# Substitutions in an antibody Fv against a Flavobacteriales metal transporter

Target, a metal transporter from Flavobacteriales: MKKIIFLLLLLPFFAFGQSKGKSVKESFLVDGNCNMCKNRIETATLKLNGVKYVNWDSKSSNFSIIYNSKKVTIDEIRTRIAEVGHDNGKYKASLETYDELPNCCRYRHTGKH

Starting Fv, with heavy (H:) and light (L:) chains each numbered sequentially: VH: QVQLQESGPGLVKPSETLSLTCTVSGFRVGESTGHWVRQAPGKGLEWLGVIQMAGQTNYNTPFTSRLTISVDTSKNQFSLKLSSVTAADTAVYYCARVRSRAMDHWGQGTLVTVSS VL: EIVLTQSPDFQSVTPKEKVTITCRASQSVRSLLHWYQQKPDQSPKLLIKHASYLHSGIPSRFSGSGSGTDFTLTINSLEAEDAATYYCQQSYSDLRTFGQGTKLEIK

All structures and effects on binding described here were computed, not measured.

## Round 1: H:Met53Glu and H:Ala54Asp

Set against the starting design, the H:Met53Glu and H:Ala54Asp variant showed far inferior predicted binding. In CDR-H2, H:Met53 had rested against target Val84 and Glu100, and H:Ala54 against target Arg40. The variant could not be placed reliably on the target. A carboxylate beside target Glu100 may have been repelled, although neither substitution was tested alone.

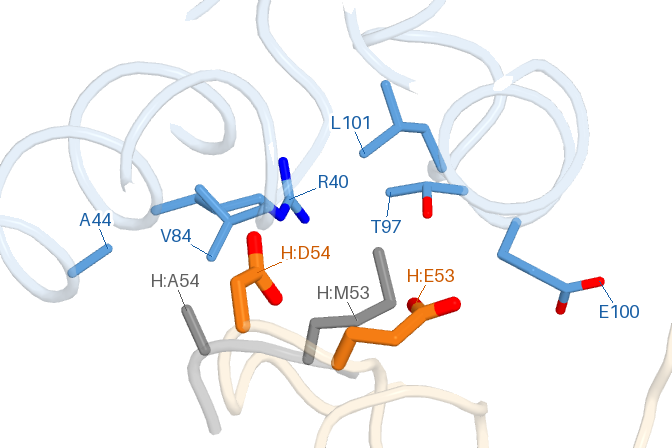
H:Met53Glu and H:Ala54Asp overlaid on the earlier pose, with old side chains gray, new ones orange, and target residues, including Arg40, Val84 and Glu100, blue. These views use one predicted model apiece and draw its polar contacts as dashes; the description keeps to bonds found in a majority of the models.

## Round 2: H:Gln52Asn and H:Gln56Trp

For H:Gln52Asn with H:Gln56Trp, the prediction was sharply reduced binding. In the same loop, H:Gln52 had contacted target Pro102, while H:Gln56 had hydrogen-bonded to target Asn39 and leaned on Arg40. No dependable complex emerged. The shorter amide may have fallen short of the proline, or the indole may have crowded its polar site.

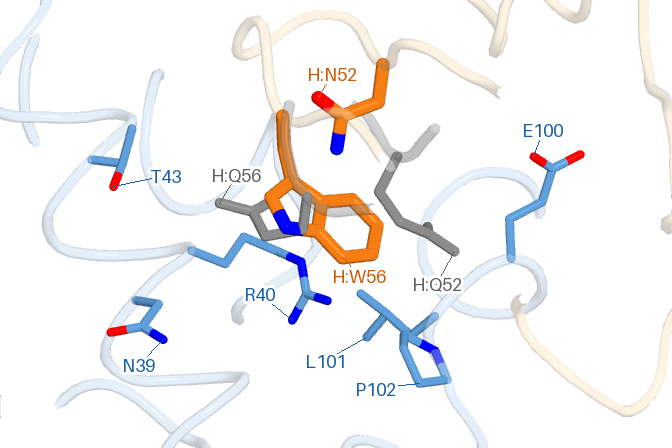
H:Gln52Asn and H:Gln56Trp near target Asn39, Arg40 and Pro102.

## Round 3: H:Gln56Phe and H:Arg101Glu

The H:Gln56Phe and H:Arg101Glu variant lost much of its predicted affinity. H:Arg101, in CDR-H3, had lain near the likewise positive target Arg106, so charge reversal could in principle have helped. Phenylalanine, however, could not reproduce the glutamine's hydrogen bond. With the variant's placement uncertain, the two effects could not be separated.

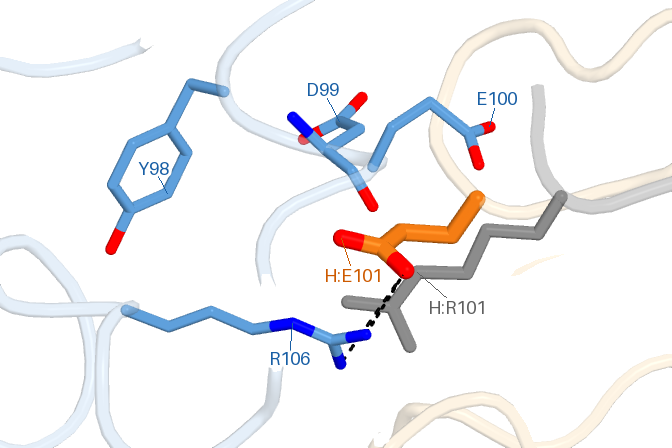
H:Arg101Glu near target Asp99, Glu100 and Arg106.

## Round 4: H:Glu31Leu and H:Gln56Ser

Once H:Glu31Leu and H:Gln56Ser were in the sequence, computed affinity was far lower. No clear binding mode remained. H:Glu31, in CDR-H1, had made no lasting target contact, so suspicion fell on the serine, perhaps too short to reach target Asn39 and Arg40.

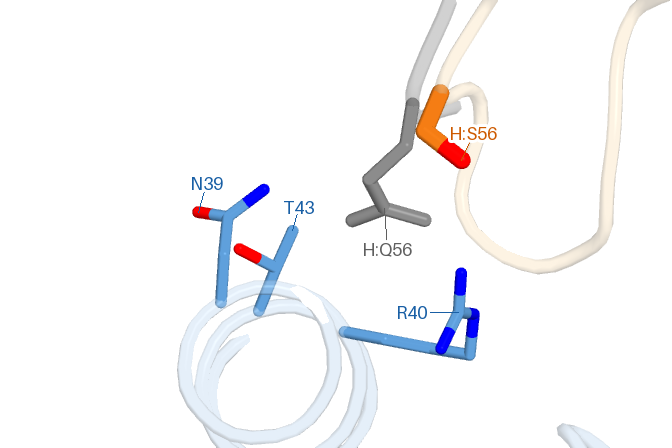
H:Gln56Ser near target Asn39, Arg40 and Thr43.

## Round 5: H:Gln56Tyr and L:Asp94Ser

Compared with the running best, the H:Gln56Tyr and L:Asp94Ser variant was far inferior in modelled binding. L:Asp94, in CDR-L3, had touched target Pro102 and Asn103 and hydrogen-bonded to the latter's backbone. The new contacts were uncertain, but the pair plausibly disturbed a polar anchor on each antibody chain.

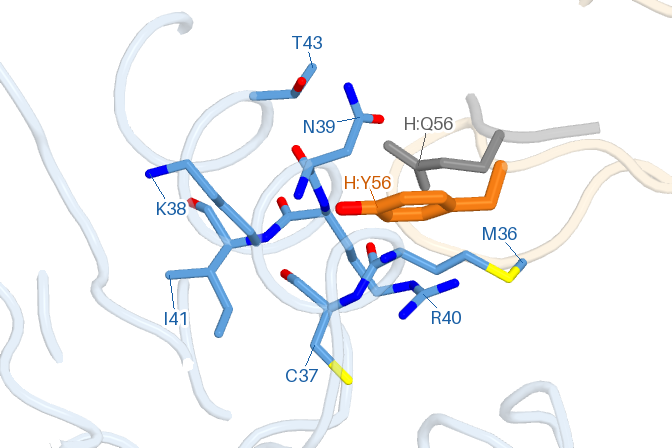
H:Gln56Tyr overlaid on the earlier pose, near target Met36, Asn39 and Arg40.

## Round 6: H:Arg99Asn and L:Asp94Leu

The prediction for H:Arg99Asn with L:Asp94Leu was a large reduction in binding. H:Arg99, in CDR-H3, had lain against target Glu96. Asparagine removed a positive charge beside that acid, and the leucine side chain could accept no hydrogen bond from target Asn103. Either might explain why no convincing complex formed.

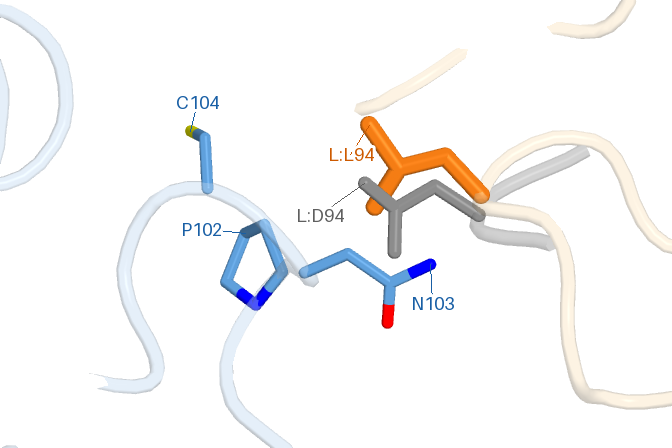
L:Asp94Leu overlaid on the earlier pose, near target Pro102, Asn103 and Cys104.

## Round 7: H:Thr33Asn and H:Arg101Asn

The H:Thr33Asn and H:Arg101Asn variant was predicted to lose considerable affinity. H:Thr33, in CDR-H1, had both pressed against target Glu100 and hydrogen-bonded to it. The variant found no settled position, so any relief of repulsion between H:Arg101 and target Arg106 was apparently outweighed.

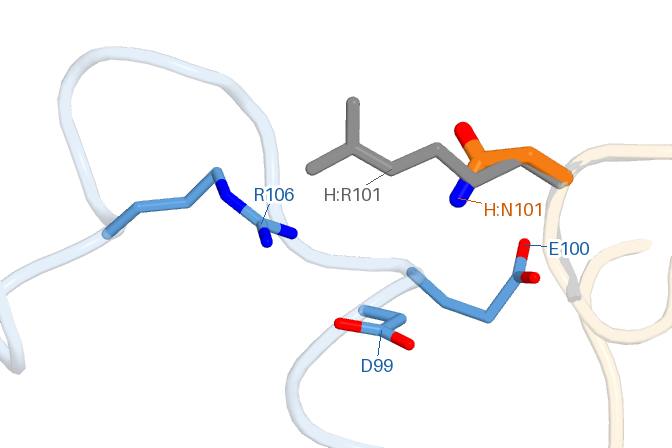
H:Arg101Asn overlaid on the earlier pose, near target Asp99, Glu100 and Arg106.

## Round 8: H:Gln56Ser and H:Arg99Leu

With H:Gln56Ser and H:Arg99Leu in place, expected affinity was much lower. The pair removed the amide that had bonded to target Asn39 and the charge beside target Glu96, leaving the binding geometry unresolved. Serine at H:56 had now accompanied two large losses, which suggested a shared cause without proving one.

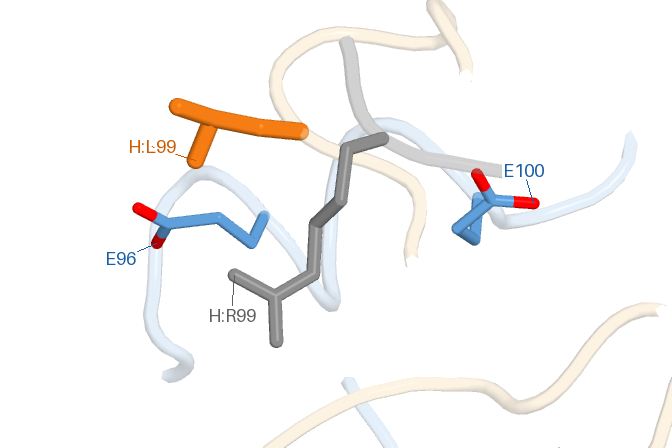
H:Arg99Leu near target Glu96 and Glu100.

## Round 9: H:Gln52Arg

Against the running best, H:Gln52Arg gave far poorer predicted binding. Glutamine had rested on target Pro102, whereas the arginine variant could not be positioned with confidence. A long, charged side chain probably suited the nonpolar proline ring poorly.

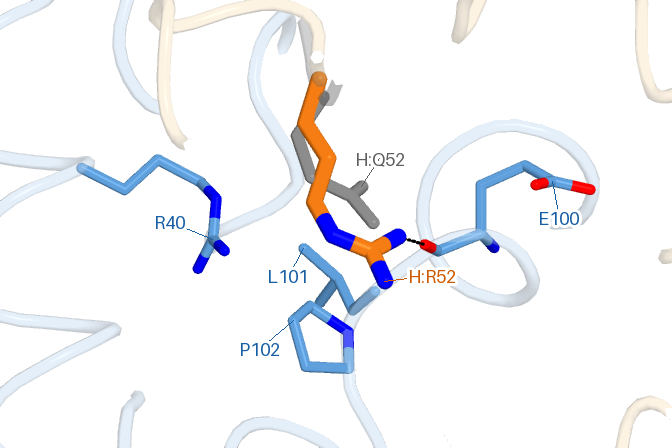
H:Gln52Arg near target Arg40, Leu101 and Pro102.

## Round 10: H:Gln56Asn and H:Val98Asn

For H:Gln56Asn with H:Val98Asn, the computed result was greatly weakened binding. H:Val98, in CDR-H3, had only grazed target Glu100. Asparagine at H:56 kept the amide but drew it back by one methylene, perhaps beyond reach of target Asn39. No reliable structure was available to distinguish the two substitutions.

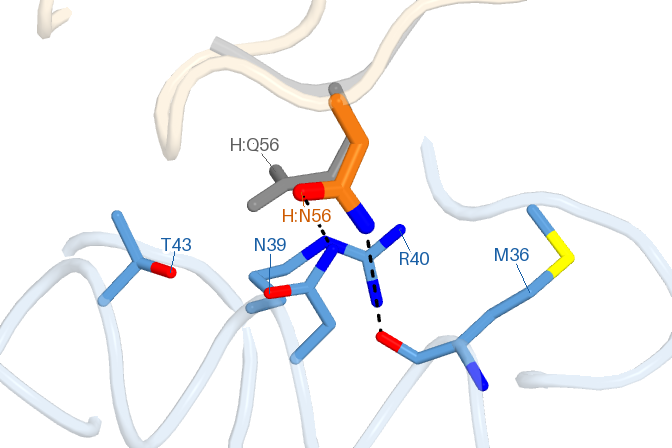
H:Gln56Asn near target Met36, Asn39 and Arg40.

## Round 11: H:Val98Ile

The H:Val98Ile variant suffered a large loss of predicted affinity. One added carbon left the Fv without a well-defined placement. Valine's marginal contact with target Glu100 did not explain this, although space at the base of the loop may have been tight.

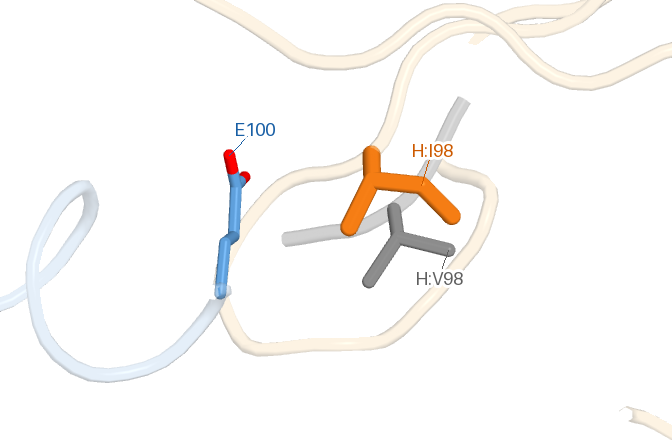
H:Val98Ile near target Glu100.

## Round 12: H:Gln52Tyr

Once H:Gln52Tyr was introduced, predicted affinity was far higher, and the variant replaced the starting design as the running best. Tyrosine kept the contact with target Pro102. Its neighbor H:Met53 gained a backbone hydrogen bond to target Arg40 and packing against Thr97 and Leu101.

Aromatic rings often stack well on proline. The broad, rigid face of tyrosine, which glutamine and arginine could not match, may therefore have seated CDR-H2 more closely.

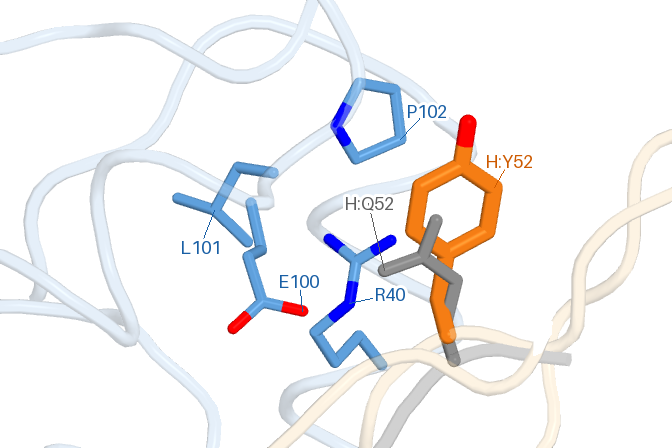
H:Gln52Tyr near target Arg40, Leu101 and Pro102.

## Round 13: L:Asp94Gly

Set against the new running best, L:Asp94Gly was far inferior in computed binding. Glycine removed the side chain that had met target Pro102 and Asn103, and no trustworthy complex resulted. This single substitution implicated the position directly, probably through lost packing and hydrogen bonding or a looser CDR-L3.

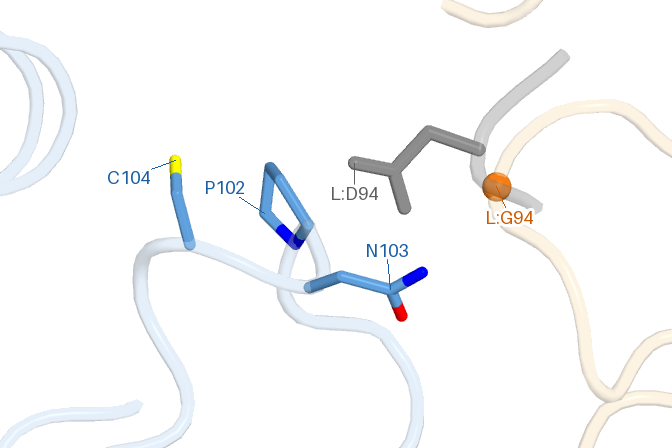
L:Asp94Gly near target Pro102, Asn103 and Cys104.

## Round 14: H:Tyr52Phe and H:Arg101Tyr

H:Tyr52Phe with H:Arg101Tyr was predicted to reduce binding severely. In the running best, H:Arg101 hydrogen-bonded to target Asn103 and to the backbone of Asp99 and Leu101, despite the nearby Arg106. Tyrosine was unlikely to supply that network. The variant's orientation was uncertain, however, and losing the hydroxyl at H:52 might also have contributed.

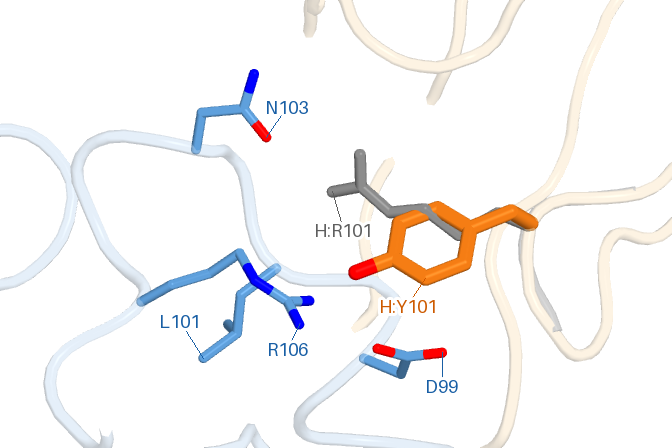
H:Arg101Tyr overlaid on the earlier pose, near target Asp99, Leu101, Asn103 and Arg106.

## Round 15: H:Glu31Val

The H:Glu31Val variant gained predicted affinity and became the running best. Valine preserved the backbone hydrogen bond to target Thr97 that glutamate had by then been making, and added packing against target Glu83. Nearby, H:Arg28 formed a salt bridge with that same acid. Removing a negative charge probably made this acidic patch easier for CDR-H1 to approach.

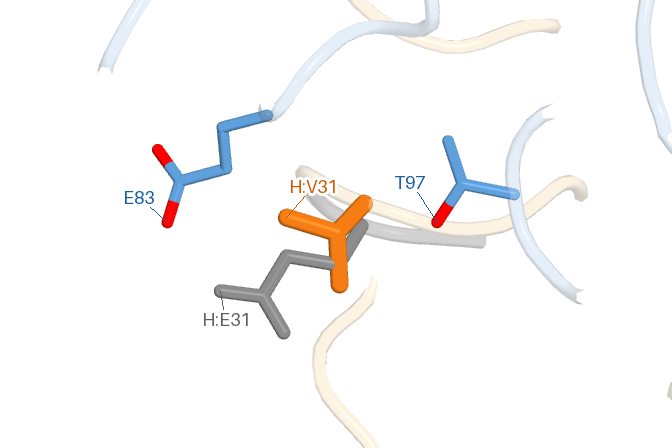
H:Glu31Val near target Glu83 and Thr97.

## Round 16: H:Thr33Val and L:Ser93Phe

With H:Thr33Val and L:Ser93Phe in the sequence, modelled affinity was far lower. Valine, similar to threonine in shape, still touched target Glu100, but the position's hydrogen bonds to it vanished. So did the salt bridge from H:Arg99 to that residue and the contacts of H:Val31 and H:Met53 with target Thr97. New backbone hydrogen bonds from H:Ser100 and H:Arg101 to target Glu100 did not compensate.

Position L:93 only brushed target Asn103 before and after, making the missing hydroxyl the likelier, though unproven, cause.

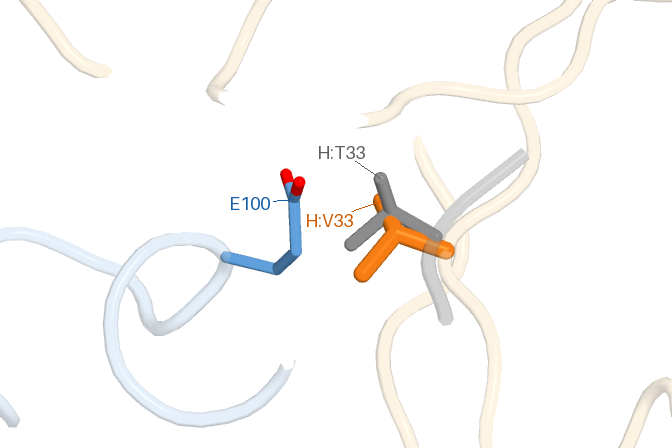
H:Thr33Val near target Glu100.

## Round 17: H:Gly30Leu and H:Val98Ser

Compared with the running best, the H:Gly30Leu and H:Val98Ser variant showed superior predicted binding, and both substitutions were carried forward. In CDR-H1, glycine had scarcely reached target Val84, whereas leucine lay against Lys47 and Arg80, whose long side chains offer nonpolar surface. Serine turned a glancing contact with target Glu100 into a hydrogen bond. Either substitution, or both, could have produced the gain.

Elsewhere, H:Val31 gained packing against target Val84, H:Arg101 against target Asp99, and the H:Ser100 backbone bonded to target Glu100. In exchange, H:Val31, H:Thr33 and H:Met53 lost backbone hydrogen bonds to target Thr97, Glu100 and Arg40, respectively.

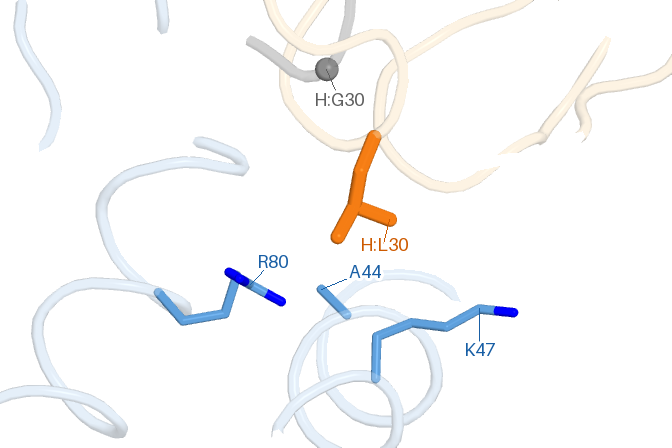
H:Gly30Leu near target Ala44, Lys47 and Arg80.

## Round 18: H:Arg101Phe

For H:Arg101Phe, the prediction was much weaker binding. Phenylalanine lay against target Asp99 and Arg106 and kept the backbone hydrogen bond to Glu100, but forfeited arginine's bonds to Asp99, Leu101 and Asn103. H:Val31 also lost contact with target Val84, while H:Met53 regained its bond to target Arg40 and L:Asp94 its contact with target Pro102. The guanidinium's hydrogen bonds were apparently worth more than relief from charge repulsion.

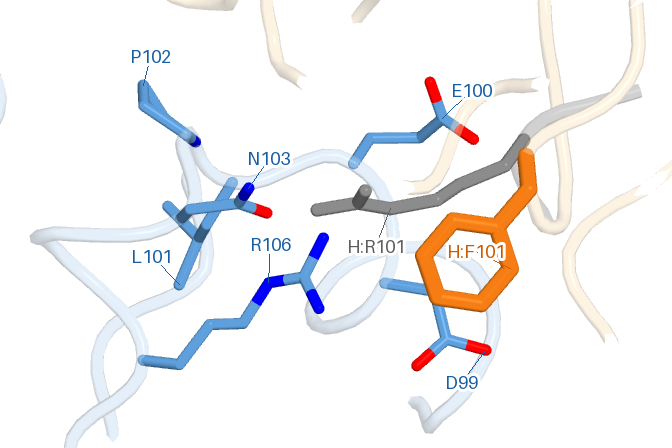
H:Arg101Phe near target Asp99, Leu101, Asn103 and Arg106.

## The final design: H:Gly30Leu, H:Glu31Val, H:Gln52Tyr and H:Val98Ser

The round 17 variant was the best overall, with a confidently modelled interface and far better predicted binding than the start.

Final sequence: VH: QVQLQESGPGLVKPSETLSLTCTVSGFRVLVSTGHWVRQAPGKGLEWLGVIYMAGQTNYNTPFTSRLTISVDTSKNQFSLKLSSVTAADTAVYYCARSRSRAMDHWGQGTLVTVSS VL: EIVLTQSPDFQSVTPKEKVTITCRASQSVRSLLHWYQQKPDQSPKLLIKHASYLHSGIPSRFSGSGSGTDFTLTINSLEAEDAATYYCQQSYSDLRTFGQGTKLEIK

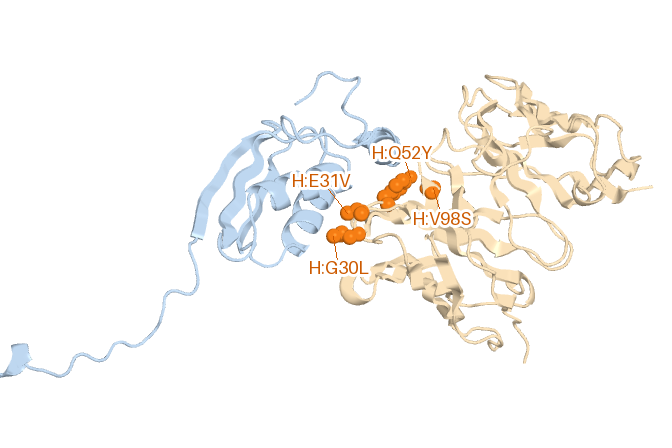
The final complex, with the target pale blue, the binder pale orange and the substituted side chains as orange spheres.

## What the predictions favored

The predictions favored hydrogen-bonding partners along the target stretch from Glu96 to Asn103. Small hydroxyl residues at H:33 and H:98 engaged target Glu100, and H:Arg99 paired with target Glu96. H:Arg101 bonded to the target backbone and joined L:Asp94 and the L:Tyr92 backbone in holding target Asn103.

Around this polar center, they favored close packing: tyrosine at H:52 against target Leu101 and Pro102, methionine at H:53 against target Val84 and Leu101, and alanine at H:54 beside target Arg40. Aliphatic residues at H:30 and H:31 covered target Lys47, Arg80, Glu83 and Val84, flanked by the H:Arg28 salt bridge. Glutamine remained preferred at H:56, finally touching target Met36 and bonding to Arg40, although it was never replaced alone.

The clearest choices to avoid were arginine at H:52, isoleucine at H:98, phenylalanine at H:101 and glycine at L:94, and glutamate served less well than valine at H:31. Paired substitutions also argued, less directly, against acids at H:53 and H:54 and against removing the hydroxyl at H:33 or the charge at H:99.